Side-chain swaps in a minibinder against a DUF2147 domain-containing protein

An arginine on a loop stands out at this site on the DUF2147 domain-containing protein, a positive charge on a surface rich in aromatic rings and aspartates. The binder is a helical minibinder of 65 residues.

Target sequence: MRALITALALTASLASAQTPPVASPYAALAGEWSVDLRVALTDPAYSKAMVLNIGTDRAITGSFYDSEILAGRAGTAQGRQCVAFRTTDGQGMYHSSACLIDGKMVGQTWAEGRNFVLPWTATRK

Starting binder: NKKVTFADFVFFVQLFFPFLDEQLENGFEIDSEVFKELMQLFHDLKDEYSVEEIKEIVLEYLKSR

Predicted complex (target, then binder):
């Protein structure tokens, strides 16, 4: 005489409904960028990542040269789409901004603690 | 596991890059790999040596290649 009672463990996984992607008004700015940090374009190659996550409220999170973006915003005026954000690595505040021009980010960083402006460009990765 | 921070890079560009441009004009070859090595060397030495001392060390390195 053998009774095998299989207890049915009902684990309900709530499958998230996948909504179709909605085009963000900031999709052209968001994502991963390779920042070209050469002083002269004839210099040896040197680049670093910029990662921009842009919410519908235009707030920016992500990273620039391995530093977390502390605060940032996307904006549009005069037919240009631009970002501006702050980072730090313990040596003062860095203020970066860039605008999308012909598929490239054209921008600069003001290194406040060094009184130095570093122009740069970035291409989408 | 030493990283070159953005602060280190900015400092390197501000204080060291004119010297590197001079070495390029003097005929030294500085490709991407040498450039990264020099930036790492600068970062490793900047807390113990003056910029002028580091320039001398780098010049000896470039000559030894």
């Amino acid at each position: 005489m053998r009774a095998l009672i299989t207890a049915l463990a009902l684990t309900a996984s709530l499958a998230s409904a996948q909504t179709p992607p909605v085009a963000s008004p900031y999709a052209a700015l968001a994502g991963e960028w390779s920042v070209d940090l050469r002083v002269a374009l004839t210099d040896p190659a040197y680049s670093k990542a910029m990662v921009l996550n842009i919410g519908t409220d235009r707030a920016i999170t992500g990273s620039f040269y391995d530093s977390e973006i502390l605060a940032g915003r996307a904006g549009t005026a005069q037919g240009r789409q631009c970002v501006a954000f702050r980072t730090t690595d313990g040596q003062g505040m860095y203020h970066s901004s860039a605008c999308l021009i012909d598929g490239k980010m054209v921008g600069q960083t003001w290194a406040e603690g060094r009184n130095f402006v570093l122009p740069w460009t970035a291409t989408r990765k | 596991n030493k990283k070159v921070t953005f602060a280190d890079f900015v400092f390197f560009v501000q204080l060291f890059f004119p010297f590197l441009d001079e070495q390029l004009e003097n005929g030294f070859e500085i490709d991407s790999e040498v450039f990264k090595e020099l930036m790492q060397l600068f970062h490793d030495l900047k807390d113990e040596y003056s910029v002028e001392e580091i320039k001398e060390i780098v010049l000896e390195y470039l000559k030894s290649r």

All structures and binding outcomes here are computed rather than measured. Each round makes one or more swaps in the binder and compares the result with the running best, initially the starting design.

Round 1. F35I and M39E change the binder's second helix, where F35 rests against target P44 and Y46, and M39 also lies on Y46. Our model suggests that the pair hinders recognition of the target, so neither is kept. No reliable bound arrangement emerges. A smaller side chain at 35 and a charge at 39 may cover target Y46 poorly, but either swap could be responsible.

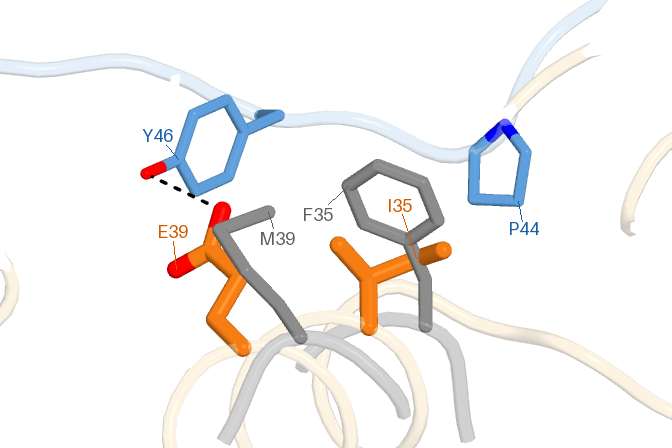
F35I and M39E beside target P44 and Y46, with old side chains in gray, new ones in orange and target residues in blue. Throughout, dashed lines are the polar contacts of just the one model drawn; the description keeps to bonds found in a majority of the models.

Round 2. V13F and F17V exchange two side chains in the first helix. Binder V13 touches target V39 and F116, while F17 touches V39 and D43. The predicted effect on binding is unfavorable, and the starting design stays. The variant cannot be placed with confidence. Since composition is unchanged, the likely lesson is that it matters where along the helix the bulk sits.

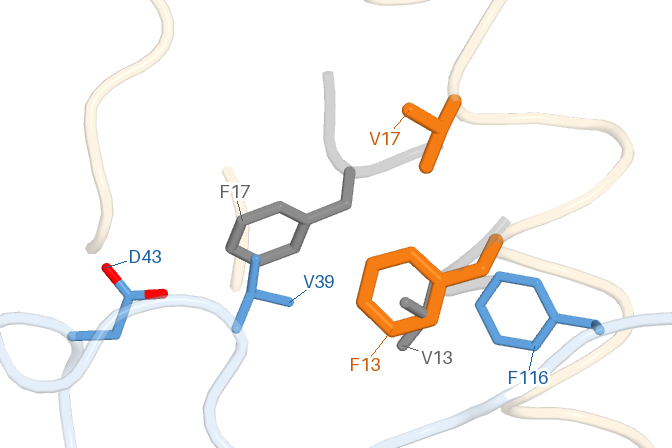
V13F and F17V with target V39, D43 and F116.

Round 3. V13F now comes with Q14Y. Binder V13 sits against target V39 and F116, and Q14 leans on F116 while hydrogen bonding to both the backbone and side chain of target R114. This binder is predicted to bind more weakly than the running best and is dropped. Its docking is uncertain. V13F appears in two losing pairs, which suggests limited room at 13, although the swap is not isolated and replacing the glutamine could also be costly.

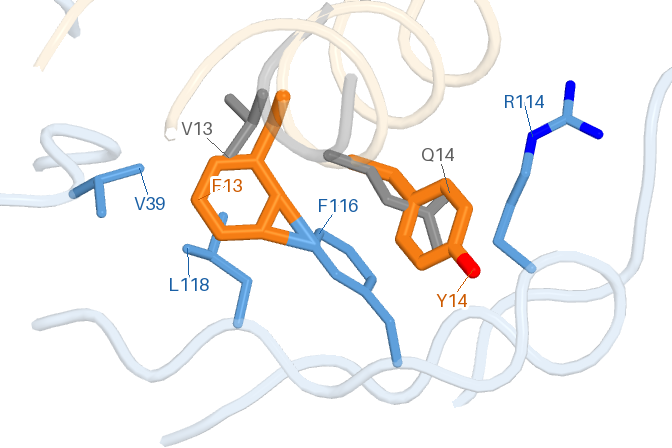
V13F and Q14Y with target V39, R114, F116 and L118.

Round 4. T5D alters a binder loop residue that only grazes target Y65 and D89. Judged against the running best, it confers essentially no change in predicted binding, so T5 stays. The new aspartate sits near the like charge of target D89, while binder S32 and K36 pick up packing on target A45 and Y46, respectively. These effects may offset one another, or all may be minor.

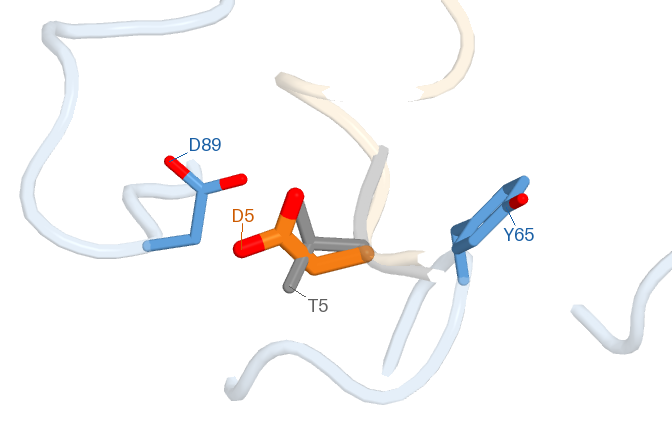
T5D near target Y65 and D89.

Round 5. F6M and F11D replace two rings on the first helix. Binder F6 nestles among target F64, Y65, Y94 and T109, and F11 lies against R114. The variant is modelled to bind more strongly than the running best, and both swaps carry forward. M6 keeps the three aromatic partners and adds a backbone hydrogen bond to target D89, while D11 forms a salt bridge with R114. Binder T5 also gains packing on target D89 and a hydrogen bond to Q91. A flexible hydrophobic chain in the aromatic pocket could help, as could the charge pair, but their shares cannot be separated.

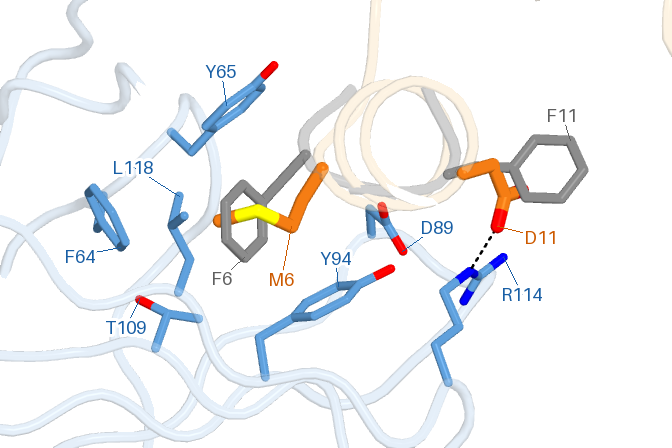
F6M and F11D with target F64, Y65, D89, Y94, T109 and R114.

Round 6. F9R replaces a first-helix ring surrounded by target L37, Y46, Y65 and L118. Carrying this swap, the modelled complex appears far less stable than the running best, and F9 stays. No trustworthy bound structure is found. Arginine probably loses the ring's packing and brings a charge into a largely nonpolar hollow, where little would compensate for stripping away its water.

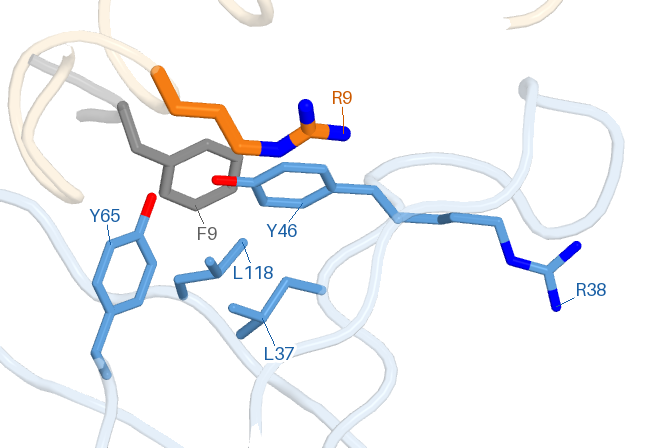
F9R among target L37, Y46, Y65 and L118.

Round 7. M6K changes the methionine that contacts target F64, Y65 and Y94 and bonds through its backbone to D89. Our model suggests that it severely hinders recognition of the target, so it is discarded. The prediction settles on no convincing placement. Lysine and methionine are both long and unbranched, which points to burial of the charge as the likely problem.

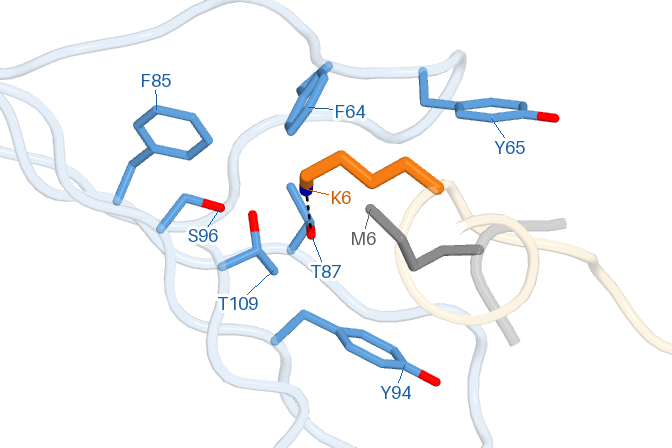
M6K with target F64, Y65, Y94 and T109.

Round 8. M6L puts leucine in place of the same methionine, with its contacts to target F64, Y65, Y94 and D89. The computed effect on binding is about nil, and M6 remains. Leucine retains Y65, Y94 and the backbone bond to D89, but no longer reaches F64. The pocket seems able to accept more than one uncharged, hydrophobic shape.

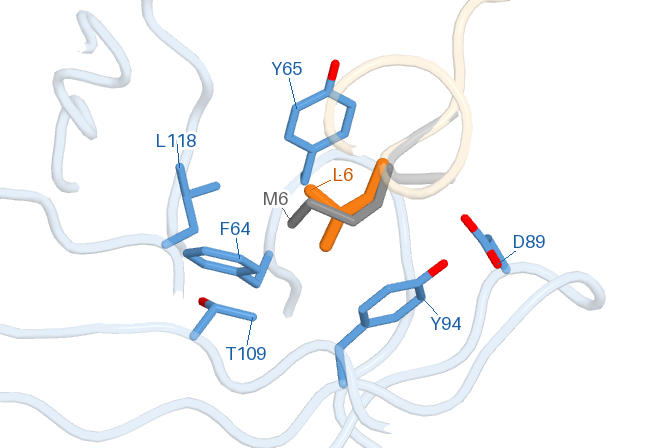
M6L with target F64, Y65, D89 and Y94.

Round 9. F9Y adds a hydroxyl to the ring lying among target L37, Y46, Y65 and L118. Judged against the running best, it confers improved predicted binding and is adopted. Y9 still packs against L37, Y46 and L118, and now hydrogen bonds to the L37 backbone. Nearby, the backbones of binder V4 and T5 bond to target Y65 and M6 reaches target T109, while T5 loses its bond to target Q91 and M6 and A7 lose theirs to D89. The gain plausibly comes from keeping a ring while satisfying a backbone polar group, perhaps helped by this rearrangement.

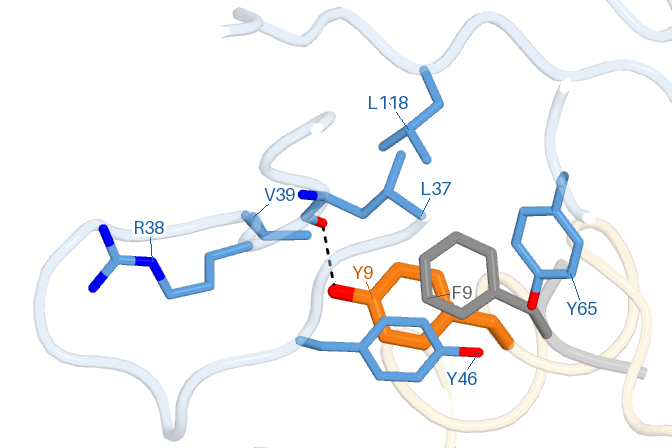
F9Y with target L37, V39, Y46, Y65 and L118.

Round 10. D11N and S32A change two polar contacts: the salt bridge from binder D11 to target R114, and the hydrogen bond from S32, on the second helix, to the backbone of target A45. The variant is expected to bind about as strongly as the running best, which stays in place. N11 has no lasting contact, A32 keeps only the packing on A45, and binder M6 gains a backbone bond to target Y65. Neither lost interaction looks essential, possibly because water competes well for such polar groups.

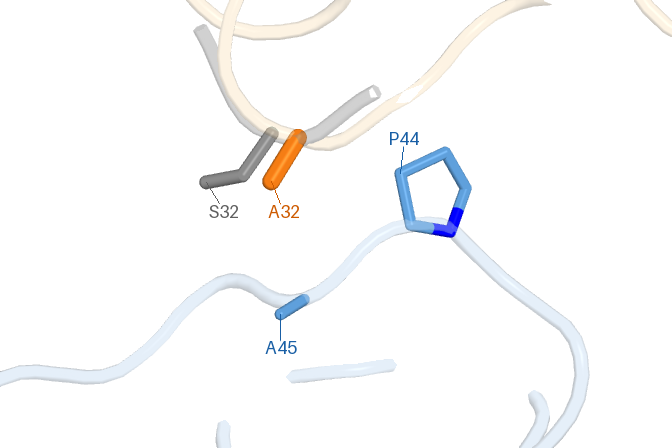
S32A beside target P44 and A45.

Round 11. D8L replaces a first-helix aspartate that just brushes target R114. With this swap, the predicted complex appears less stable than the running best, so D8 is retained. Leucine finds no consistent partner. Binder M6 loses target F116 and L118, and A7 loses its packing on target Y94; both regain backbone bonds to D89, and A7 meets target Q91. Position 8 may therefore act indirectly, by influencing how the start of the helix sits in the pocket.

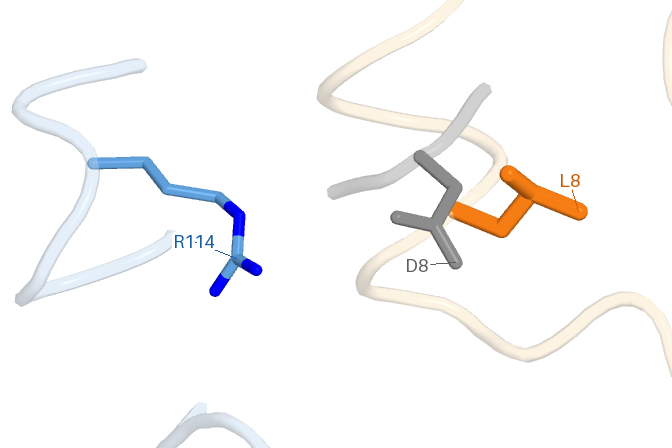
D8L near target R114.

Round 12. M6I and A7V change neighboring residues. In the running best, M6 contacts target F64, Y65, Y94, T109, F116 and L118, while A7 fits against Y94, R114 and F116 and makes a backbone bond to Y94. This binder is computed to bind far more weakly, and both swaps are dropped. There is no dependable structure of the complex to inspect. Both new side chains branch close to the backbone, which could crowd the interface or disfavor the helix, though the blame cannot be assigned to one.

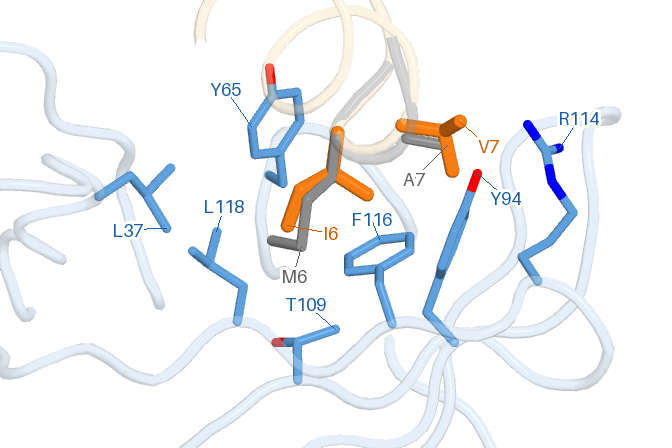
M6I and A7V with target Y65, Y94, T109, R114, F116 and L118.

Round 13. F17R replaces a first-helix ring that now rests only on target D43. Our model suggests that the swap enhances recognition of the target, and it joins the running best. R17 forms a salt bridge with D43, and binder Y9 gains both packing on target V39 and a hydrogen bond to its backbone. A positive side chain probably suits this acidic loop residue better than a nonpolar ring does. Compare round 6, where the same substitution lands among hydrophobic neighbors.

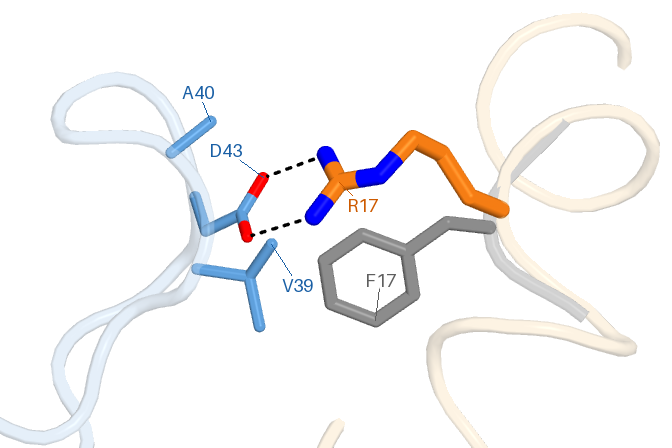
F17R with target V39, A40 and D43.

Round 14. M6K is paired with M39W. Binder M6 fills the pocket of target F64, Y65, Y94, T109, F116 and L118, and M39 lies on target Y46. The predicted effect on binding is strongly unfavorable, so both methionines stay. No clear binding mode comes out. Lysine alone causes a large predicted loss in round 7 and could explain this one, leaving little to conclude about tryptophan at 39.

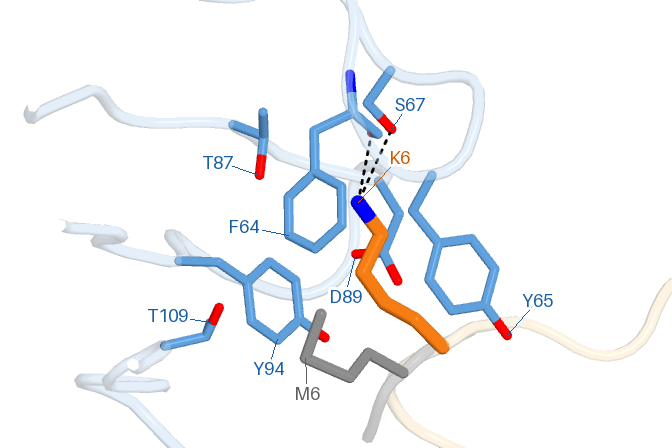
M6K with target F64, Y65, D89, Y94 and T109.

Round 15. A7W enlarges the alanine that touches target Y94, R114 and F116 and bonds to Y94 through its backbone. Judged against the running best, it confers diminished binding in the model, and A7 is kept. Tryptophan still contacts R114 and F116 but loses both interactions with Y94. A small side chain probably lets the helix approach closely enough to make that backbone bond.

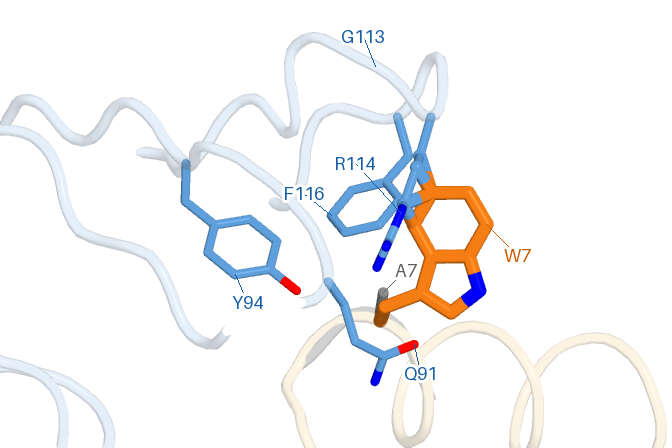
A7W with target Y94, R114 and F116.

Round 16. M6F comes with V58L. Binder M6 occupies its pocket of target F64, Y65, Y94, T109, F116 and L118, whereas V58, on the third helix, has no regular contact with the target. The variant is predicted to bind about as strongly as the running best and is not carried forward. L58 also lacks a partner, and F6 keeps the pocket contacts except F116 and L118. The backbones of binder residues 6 and 7 bond to target D89, A7 trades target F116 for Q91, and binder K3 pairs with target D66. Hydrogen bonds from binder V4 to Y65 and from Y9 to V39 disappear. This looks like an alternative fit of similar quality, and it cautions against crediting methionine alone for round 5.

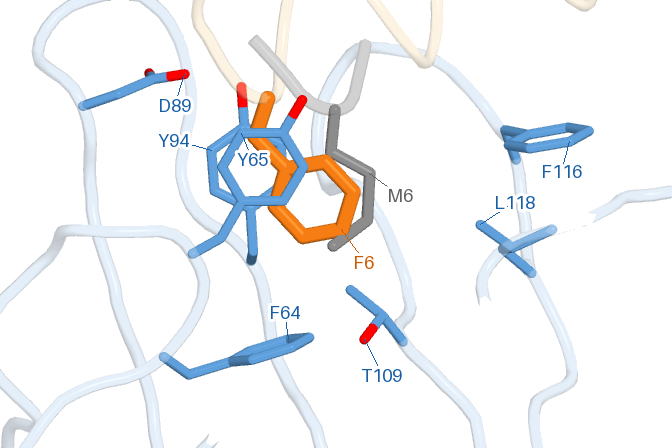
M6F with target F64, Y65, D89, Y94, T109, F116 and L118.

Round 17. Y9H and D11F both fall on the first helix. Binder Y9 touches target L37, V39, Y46 and L118 and bonds to the backbones of L37 and V39, while D11 by now has no persistent contact. Carrying both swaps, the modelled complex appears more stable than the running best, and both are kept. H9 retains packing on L37 and Y46 without the hydrogen bonds, F11 lies against target R114 and F116, and binder V10 gains target L118. A phenyl ring can pack well against both arginine and another ring, which may outweigh the contacts lost at 9. The smaller histidine could also help the helix settle, and the pair does not distinguish these explanations.

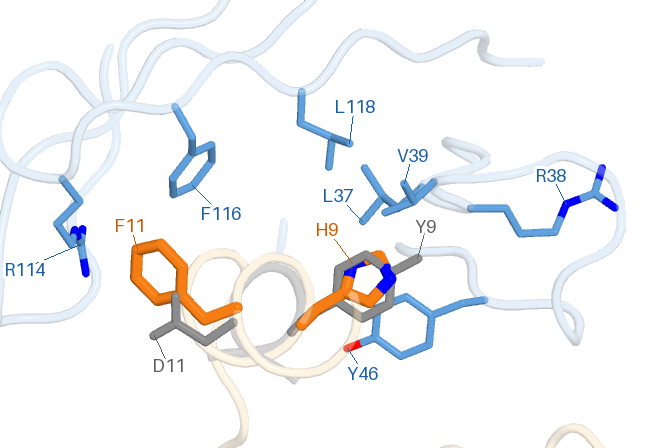
Y9H and D11F with target L37, V39, Y46, R114, F116 and L118.

Round 18. T5H and M6W change the junction of the binder's loop and first helix. Both old residues make backbone bonds to target Y65, with T5 resting on target D89 and M6 in the aromatic pocket. The variant is expected to bind far more weakly than the running best and is set aside. Its position on the target is unresolved. Tryptophan may be too large for a pocket that accepts phenylalanine, though histidine at 5 could contribute.

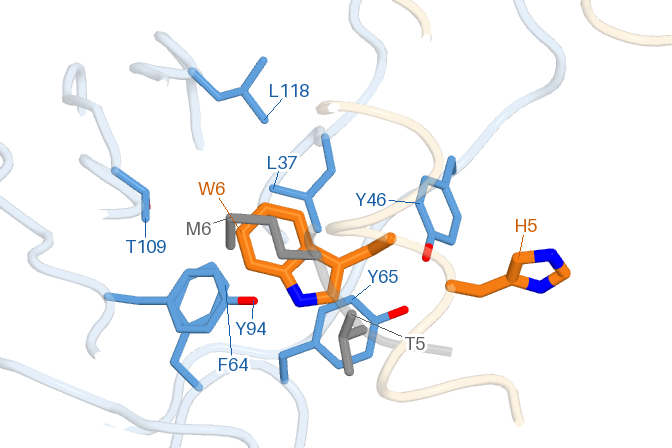
T5H and M6W with target F64, Y65, Y94, T109 and L118.

The best design overall is the one from round 17, which is predicted to bind far better than the start and has a confidently modelled interface. Its net swaps are F6M, F9H and F17R, with position 11 back at its starting phenylalanine.

Final binder: NKKVTMADHVFFVQLFRPFLDEQLENGFEIDSEVFKELMQLFHDLKDEYSVEEIKEIVLEYLKSR

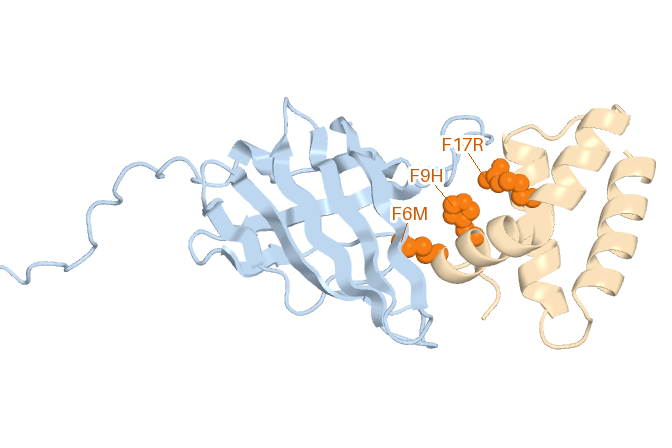
The whole final complex, with the target in pale blue, the binder in pale orange and side chains that differ from the start as orange spheres.

For this target, the predictions favor a binder whose first helix carries most of the interface. Position 6 wants an uncharged, hydrophobic side chain for the pocket around target F64, Y65 and Y94, with methionine, leucine and phenylalanine faring similarly. Position 7 does best small, and position 9 wants a ring against target L37 and Y46, such as tyrosine, or histidine when paired with F11 on target R114 and F116. At 17, arginine is favored opposite target D43. In support, binder V10 covers target F116 and L118, V13 meets target V39, the backbone of residues 4 to 6 bonds to target Y65, and the second helix lies along target P44, A45 and Y46.

The predictions argue most clearly against positive charge at binder positions 6 and 9, and also against tryptophan at 7 and leucine at 8. On the less specific evidence of paired swaps, they disfavor tryptophan at 6, isoleucine at 6 with valine at 7, phenylalanine at 13, and a smaller residue at 35 combined with an acid at 39.